# Side-chain changes in a minibinder for a Knr4/Smi1-like domain

The target was a bacterial Knr4/Smi1-like domain-containing protein.

Target sequence: MVVEFFKKINKGDYKALKISLTKNQIENLMPFYFEGKEEFILFYLTFNGVYFPKGAKISTESFLDVDEDEYYELELEYIYDIEYILEIKEAIKEQSEEVKKFAETHIPFARNAGGNDFFIEIPTGKIKYVSWEYGIEDGLIEVAPSFKDFCGAIEPW

Starting minibinder: MSLFERIVDVLERYGGGDDDRRLVEWFYRFKGYDPDGFNEPSDDEILDSFLDFLRRKLEFVLRYFDDEDAEFAAESYRRAIEALRERFGRR

This is the structural model for those sequences.
Amino acid sequence: MVVEFFKKINKGDYKALKISLTKNQIENLMPFYFEGKEEFILFYLTFNGVYFPKGAKISTESFLDVDEDEYYELELEYIYDIEYILEIKEAIKEQSEEVKKFAETHIPFARNAGGNDFFIEIPTGKIKYVSWEYGIEDGLIEVAPSFKDFCGAIEPW
Amino acid sequence: MSLFERIVDVLERYGGGDDDRRLVEWFYRFKGYDPDGFNEPSDDEILDSFLDFLRRKLEFVLRYFDDEDAEFAAESYRRAIEALRERFGRR
């Protein structure tokens, strides 16, 4: 079976960061349950992190609720290797008690060039983004319904 | 001189890489800053943000690559960070 993660960005516009992992390695490193985790596992079987040498972005426009009309275009620099996910998850807890609580239910998995993070929400699997400049209360943006939808929406910058 | 041009000048004179102007232009475009106009953050805040941007680029290169191109890029980022800290009196 051929699994296609990126639907809007061409093969030459992204590159794997590290050697891919086995399923057991992924499950041991990422013991957290969330909806859509199967697609996350399939991704890390293929790519242990991904970067976009010519840049990438994601638009929230495709995922607006019926009554929403505001959307964001968010720059995407790279998707972390799985060990760095764990390192970042621990490191951000040192920022504040608010961020520590947030990190207990959100997995940081990608970053933009400005140092802002994309997160998977536990257990819903929804993709969130935090602009650290504005803090969690004012800087939180809902991005995509799942990791699979997130990957499929990545576009060239 | 604008902060944009001051940053470019420091990098070109003291420590940048192959295309310092384009690096600073990319940063300004990504952040939505105007090189020649008014910006909501102060000059100090923009400079600190640019230094953090360079540190993140350095971290990325060092974490994932170890070839000669990566060594050149890492050296270029280090020189840029040091030159800006020295010439602008930053930590």

All structures and outcomes here reflect how a prediction model saw the interface, and none came from an experiment.

## Design 1

Four changes were made in the binder's third helix: arginine 56 to glutamine, glutamate 59 to aspartate, phenylalanine 60 to tyrosine and arginine 63 to valine. The result was far less likely to bind, by the model, than the starting sequence, which remained the reference.

Originally, Arg56 hydrogen-bonded to the target backbone at Ala113 and Gly114, and Phe60 lay against target Leu17, Tyr51 and Tyr78. Glu59 formed a salt bridge with target Arg111, as Arg63 did with target Asp81 and Glu87. Shorter side chains may have fallen out of reach of these partners, but the model could not place the variant reliably, and no single change could be blamed.

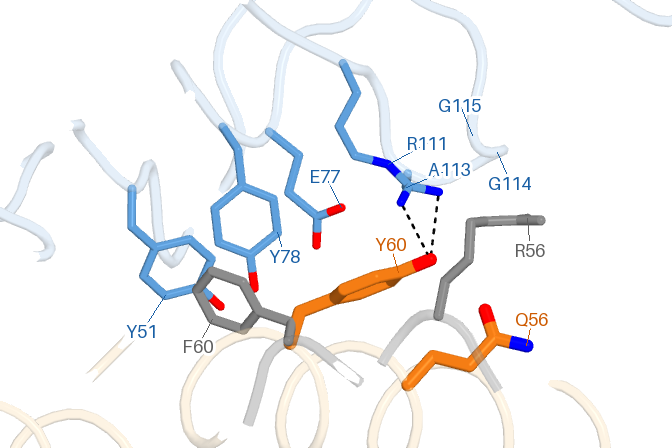
Phenylalanine 60 to tyrosine and arginine 56 to glutamine near target Tyr51, Tyr78, Arg111 and Ala113, with old side chains gray, new ones orange and target residues blue. Throughout, dashed lines are the polar contacts of just the one model drawn; the discussion ignores those that don't recur across predictions.

## Design 2

In the same helix, phenylalanine 60 was changed to methionine and valine 61 to alanine. This gave a better predicted binder, which became the reference.

Met60 kept the contact with target Tyr78 but exchanged Leu17 and Tyr51 for Tyr80, Tyr84 and Arg111. A flexible hydrophobic chain may have suited this tyrosine-rich patch better than a rigid ring. Ala61 only grazed target Tyr78, where valine had made no consistent contact. Elsewhere, binder Arg22 and Trp26 gained packing on target Lys54, while binder Glu59 lost its hydrogen bond to Tyr84. The two changes shared the credit.

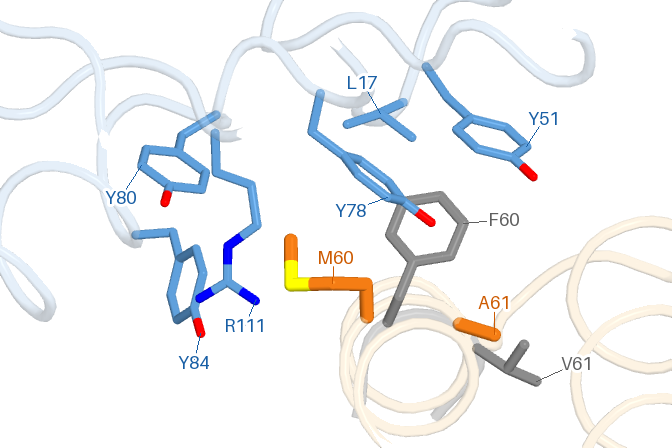
Phenylalanine 60 to methionine and valine 61 to alanine, with target Leu17, Tyr51, Tyr78, Tyr84 and Arg111.

## Design 3

This design changed phenylalanine 30 to isoleucine, phenylalanine 53 to tyrosine, arginine 56 to glutamate and methionine 60 to phenylalanine. The set was predicted to be severely damaging and was dropped.

In the reference, binder Phe30, Phe53 and Arg56 gathered around the target's Asn112–Gly114 segment. Glutamate cannot donate the hydrogen bond that Arg56 gave the Ala113 backbone, and it adds negative charge near an acidic surface. That was only one possible cause, since no dependable complex emerged.

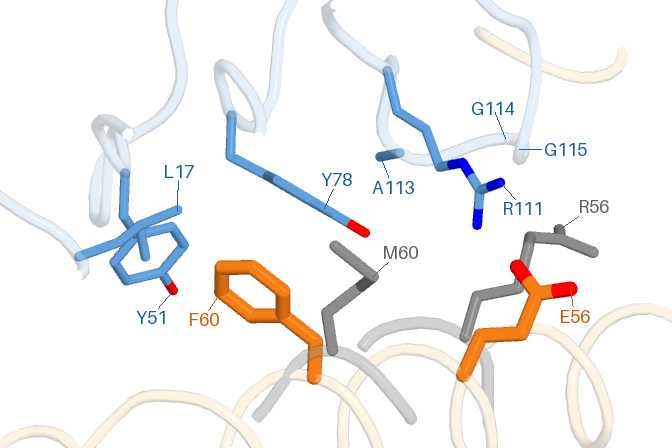
Methionine 60 to phenylalanine and arginine 56 to glutamate, with target Tyr78, Arg111, Ala113 and Gly114.

## Design 4

Arginine 29 to methionine, in the second helix, was paired with tyrosine 64 to phenylalanine, in the third. By the score, the design was far inferior to the reference, which stood.

Binder Arg29 had rested on target Trp157 and hydrogen-bonded to its backbone. Binder Tyr64 had packed against target Leu17, Lys18 and Tyr78 while hydrogen-bonding to both the side chain and backbone of Asp81. Each replacement kept hydrophobic bulk but removed a polar group. The variant's placement was uncertain, so the lost hydrogen bonds were an inferred explanation.

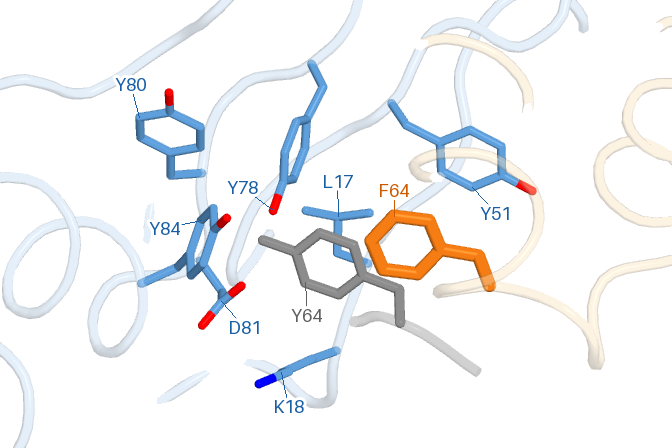
Tyrosine 64 to phenylalanine, with target Leu17, Lys18, Tyr78 and Asp81.

## Design 5

The only change was arginine 22 to tyrosine, in the second helix. It was predicted to boost binding and was carried forward.

Arg22 had packed against target Lys54, bringing like charges together. Tyr22 kept that packing and added a hydrogen bond to the lysine's backbone, and binder Asp19 gained a salt bridge with the same lysine. A neutral ring probably made a better neighbor for Lys54 and let it pair with the aspartate.

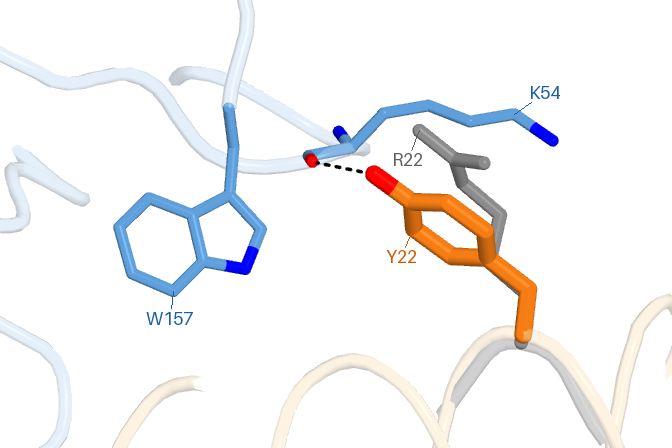
Arginine 22 to tyrosine, with target Lys54 and Trp157.

## Design 6

The binder's arginine 29 was changed to glutamate, phenylalanine 30 to glycine, phenylalanine 53 to leucine and lysine 57 to arginine. This much poorer predicted binder did not replace the reference.

These positions had engaged target Trp157, Glu75, Ala113 and Glu77, respectively. Glycine removes side-chain packing and tends to destabilize helices, and Glu29 reversed a charge, whereas Arg57 could in principle have kept the salt bridge to Glu77. Without a trustworthy pose, their effects could not be separated.

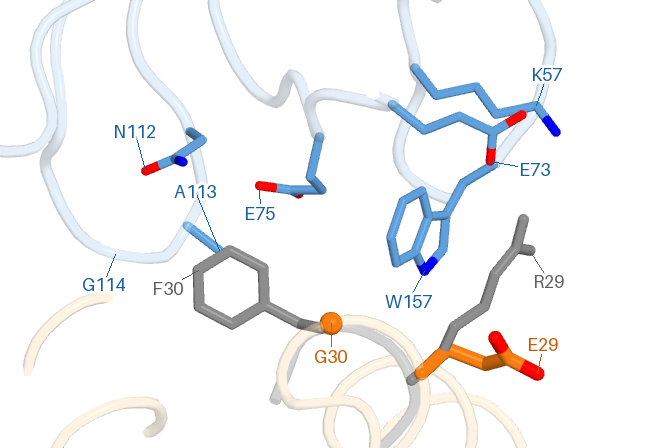
Phenylalanine 30 to glycine and arginine 29 to glutamate, overlaid on the reference pose with target Glu75, Asn112, Gly114 and Trp157.

## Design 7

Here the changes were tyrosine 22 to arginine, tryptophan 26 to arginine, phenylalanine 30 to leucine and methionine 60 to phenylalanine. Together they were predicted to diminish binding sharply, and the reference was kept.

Binder Trp26 had covered target Pro53, Lys54, Gly55, Glu75, Glu77 and Trp157, with a hydrogen bond to Glu75. Arg26 merely brushed Lys54 and Gly55. Arg22 made no lasting contact, and binder Asp19 lost its salt bridge. Leu30 still packed on the target, and Phe60 returned to its original partners. Losing the broad tryptophan surface probably mattered, although two earlier substitutions were also reversed.

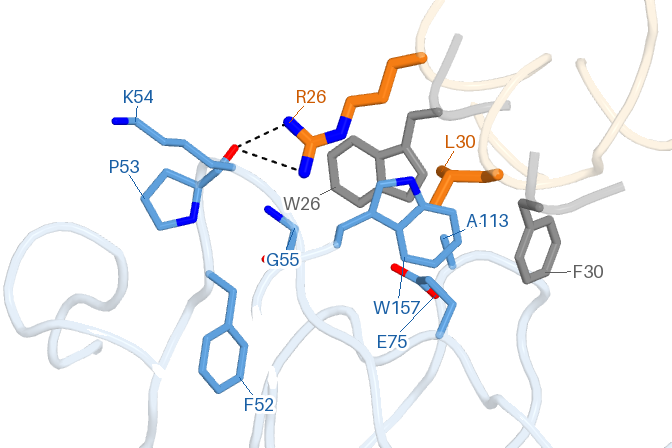
Tryptophan 26 to arginine and phenylalanine 30 to leucine, with target Pro53, Lys54, Gly55, Glu75 and Trp157.

## Design 8

Tyrosine 64 to leucine was tried alone. The model judged this design less likely to bind than the reference, and it was set aside.

Leu64 still packed against target Leu17 and Tyr78, touched Tyr84, and hydrogen-bonded to Lys18 through its backbone. However, the hydrogen bonds to target Asp81 were gone. This suggested that hydrophobic packing alone could not replace a ring tipped with a hydroxyl.

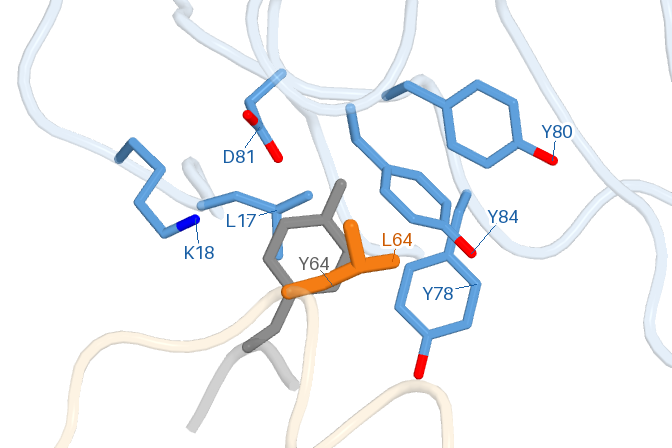
Tyrosine 64 to leucine, with target Leu17, Lys18, Tyr78, Asp81 and Tyr84.

## Design 9

Aspartate 36, in a binder loop, was changed to glutamate. This was predicted to be tolerated, with no clear gain, so the reference stayed.

Neither residue engaged the target consistently, and the extra methylene left the charge as it was.

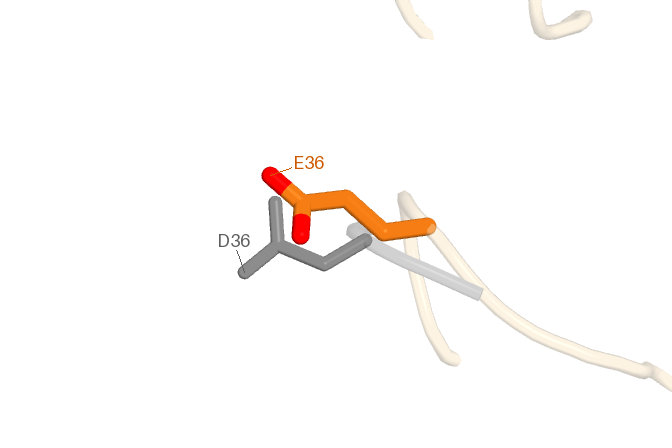
Aspartate 36 to glutamate, with no target residue near enough to draw.

## Design 10

This design combined phenylalanine 30 to leucine, aspartate 44 to glutamate, aspartate 69 to glutamate and alanine 80 to serine. It was superior by the score and became the reference.

Leu30 kept the packing on target Glu75 and traded Asn112 and Gly114 for Ala113, which binder Trp26 now also reached. Glu69, in the fourth helix, preserved the salt bridge to target Lys15, while binder positions 44 and 80 had no steady contacts. The smaller leucine may have let Trp26 settle closer, and glutamate favors helices more than aspartate does, but no change was isolated. Leucine 30 had also appeared in Design 7, which pointed to the other changes there as the cause of that loss.

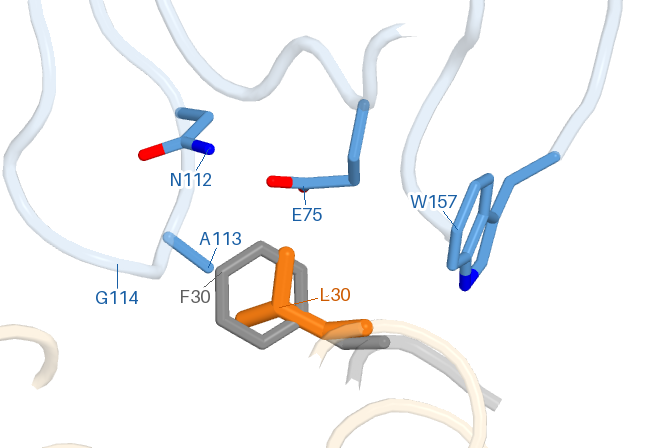
Phenylalanine 30 to leucine, with target Glu75, Asn112, Ala113 and Gly114.

## Design 11

Phenylalanine 53 to isoleucine accompanied tyrosine 64 to leucine. The pair made a far poorer predicted binder and was discarded.

Binder Phe53 had packed on target Ala113, and Tyr64 had bonded to target Asp81. The model found no convincing arrangement for the variant. Leucine 64 alone had cost less, so isoleucine 53 probably added to the damage, though the reference had changed in between.

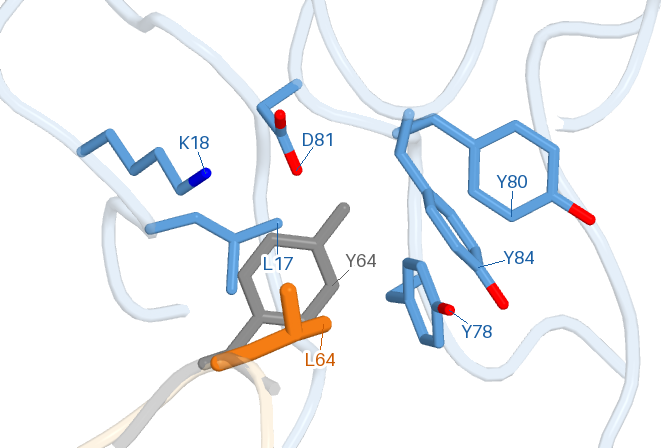
Tyrosine 64 to leucine, with target Leu17, Lys18, Tyr78 and Asp81.

## Design 12

Two loop changes were made, aspartate 36 to glutamate and proline 41 to alanine. The design was about level with the reference by the score and was not adopted.

Neither position held a target contact before or after. Any flexibility gained by removing the proline apparently mattered little.

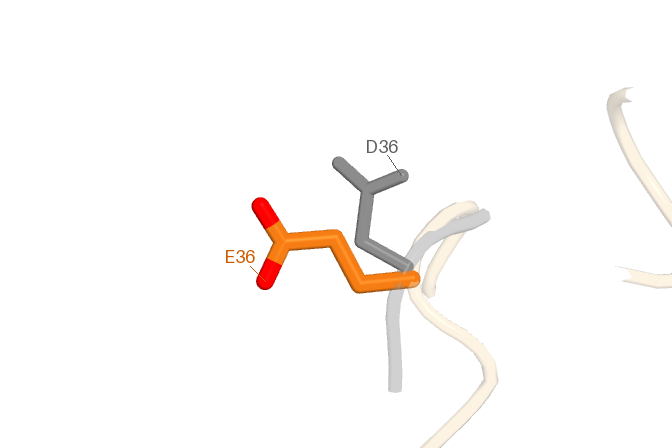
Aspartate 36 to glutamate, shown without target residues because none lay nearby.

## Design 13

Glycine 17, in another binder loop, was changed to isoleucine. Predicted binding was essentially unchanged, and so was the reference.

The added hydrophobic side chain found no regular partner on the target, which probably explained the lack of effect.

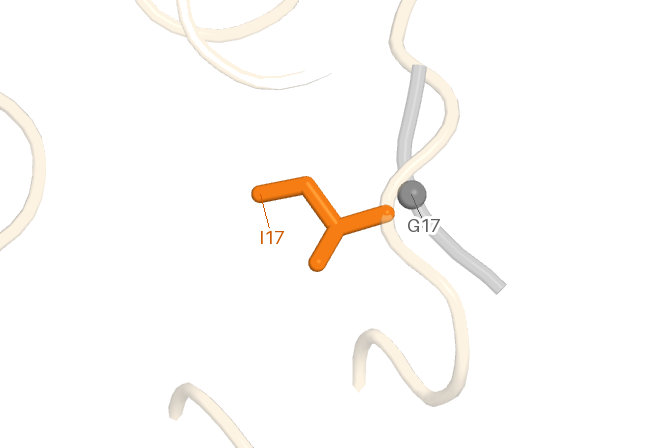
Glycine 17 to isoleucine, with no target residue within drawing range.

## Design 14

The changes were tryptophan 26 to arginine and tyrosine 64 to arginine. They were predicted to be highly damaging and were not kept.

Arg26 formed a salt bridge with target Glu75 and touched Trp157, but lost the rest of tryptophan's footprint. Arg64 packed on target Leu17 and Tyr51 without bonding to Asp81. Binder Glu59 regained its links to target Tyr84 and Arg111, while binder Arg29 lost its hydrogen bond to Trp157. New charge pairs apparently could not make up for the two aromatic side chains.

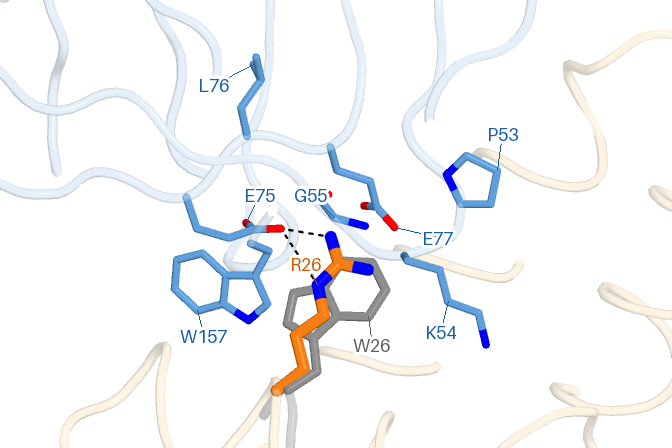
Tryptophan 26 to arginine, with target Pro53, Lys54, Glu75, Glu77 and Trp157.

## Design 15

Alanine 73, in the binder's fourth helix, was changed to glutamate. By the model, the design was about as likely to bind as the reference, which was retained.

The glutamate packed on target Tyr51 and hydrogen-bonded to it, where alanine had made no steady contact. The contacts did not explain why this brought no gain.

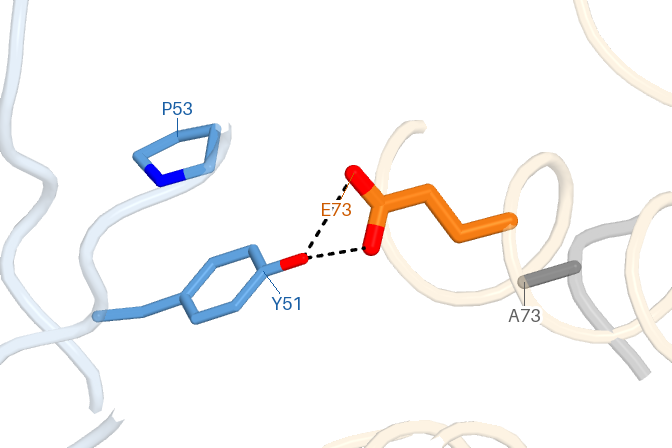
Alanine 73 to glutamate, with target Tyr51 and Pro53.

## What the predictions favored

Design 10 was the best overall, a far better predicted binder than the start, with a confidently modelled interface. It carried Tyr22, Leu30, Glu44, Met60, Ala61, Glu69 and Ser80.

Final sequence: MSLFERIVDVLERYGGGDDDRYLVEWFYRLKGYDPDGFNEPSDEEILDSFLDFLRRKLEMALRYFDDEEAEFAAESYRRSIEALRERFGRR

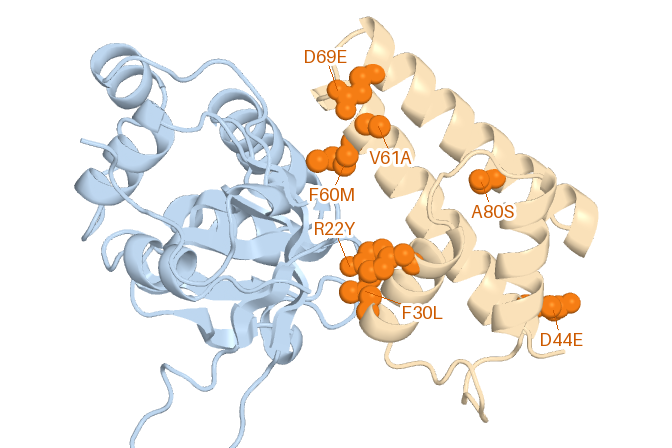
The final complex, with the target pale blue, the binder pale orange and side chains that differ from the start as orange spheres.

The binder's second and third helices carried most of the interface. In the second, the predictions favored a neutral, hydrogen-bonding ring at position 22 beside target Lys54, the broad face of Trp26 across Pro53–Gly55 and Glu75, and a medium-sized hydrophobic residue at position 30. In the third, they favored flexible Met60 among the target's tyrosines, and Tyr64 for both packing and bonding to Asp81. Of these, only positions 22 and 64 were tested singly.

The favored design also kept Phe53 against target Ala113, and Arg29 and Arg56 as hydrogen-bond donors to the target backbone. Its charges complemented the target's: binder Lys57 and Arg63 met acidic residues, while binder Asp19 and Glu69 met lysines.

The predictions argued against arginine at position 22 and against replacing Tyr64. With less certainty, because the changes came in groups, they also disfavored replacing Trp26 or Phe53 and removing the positive charge at 29, 56 or 63. Loop changes away from the target, and an added hydrogen bond from binder position 73, offered no predicted advantage.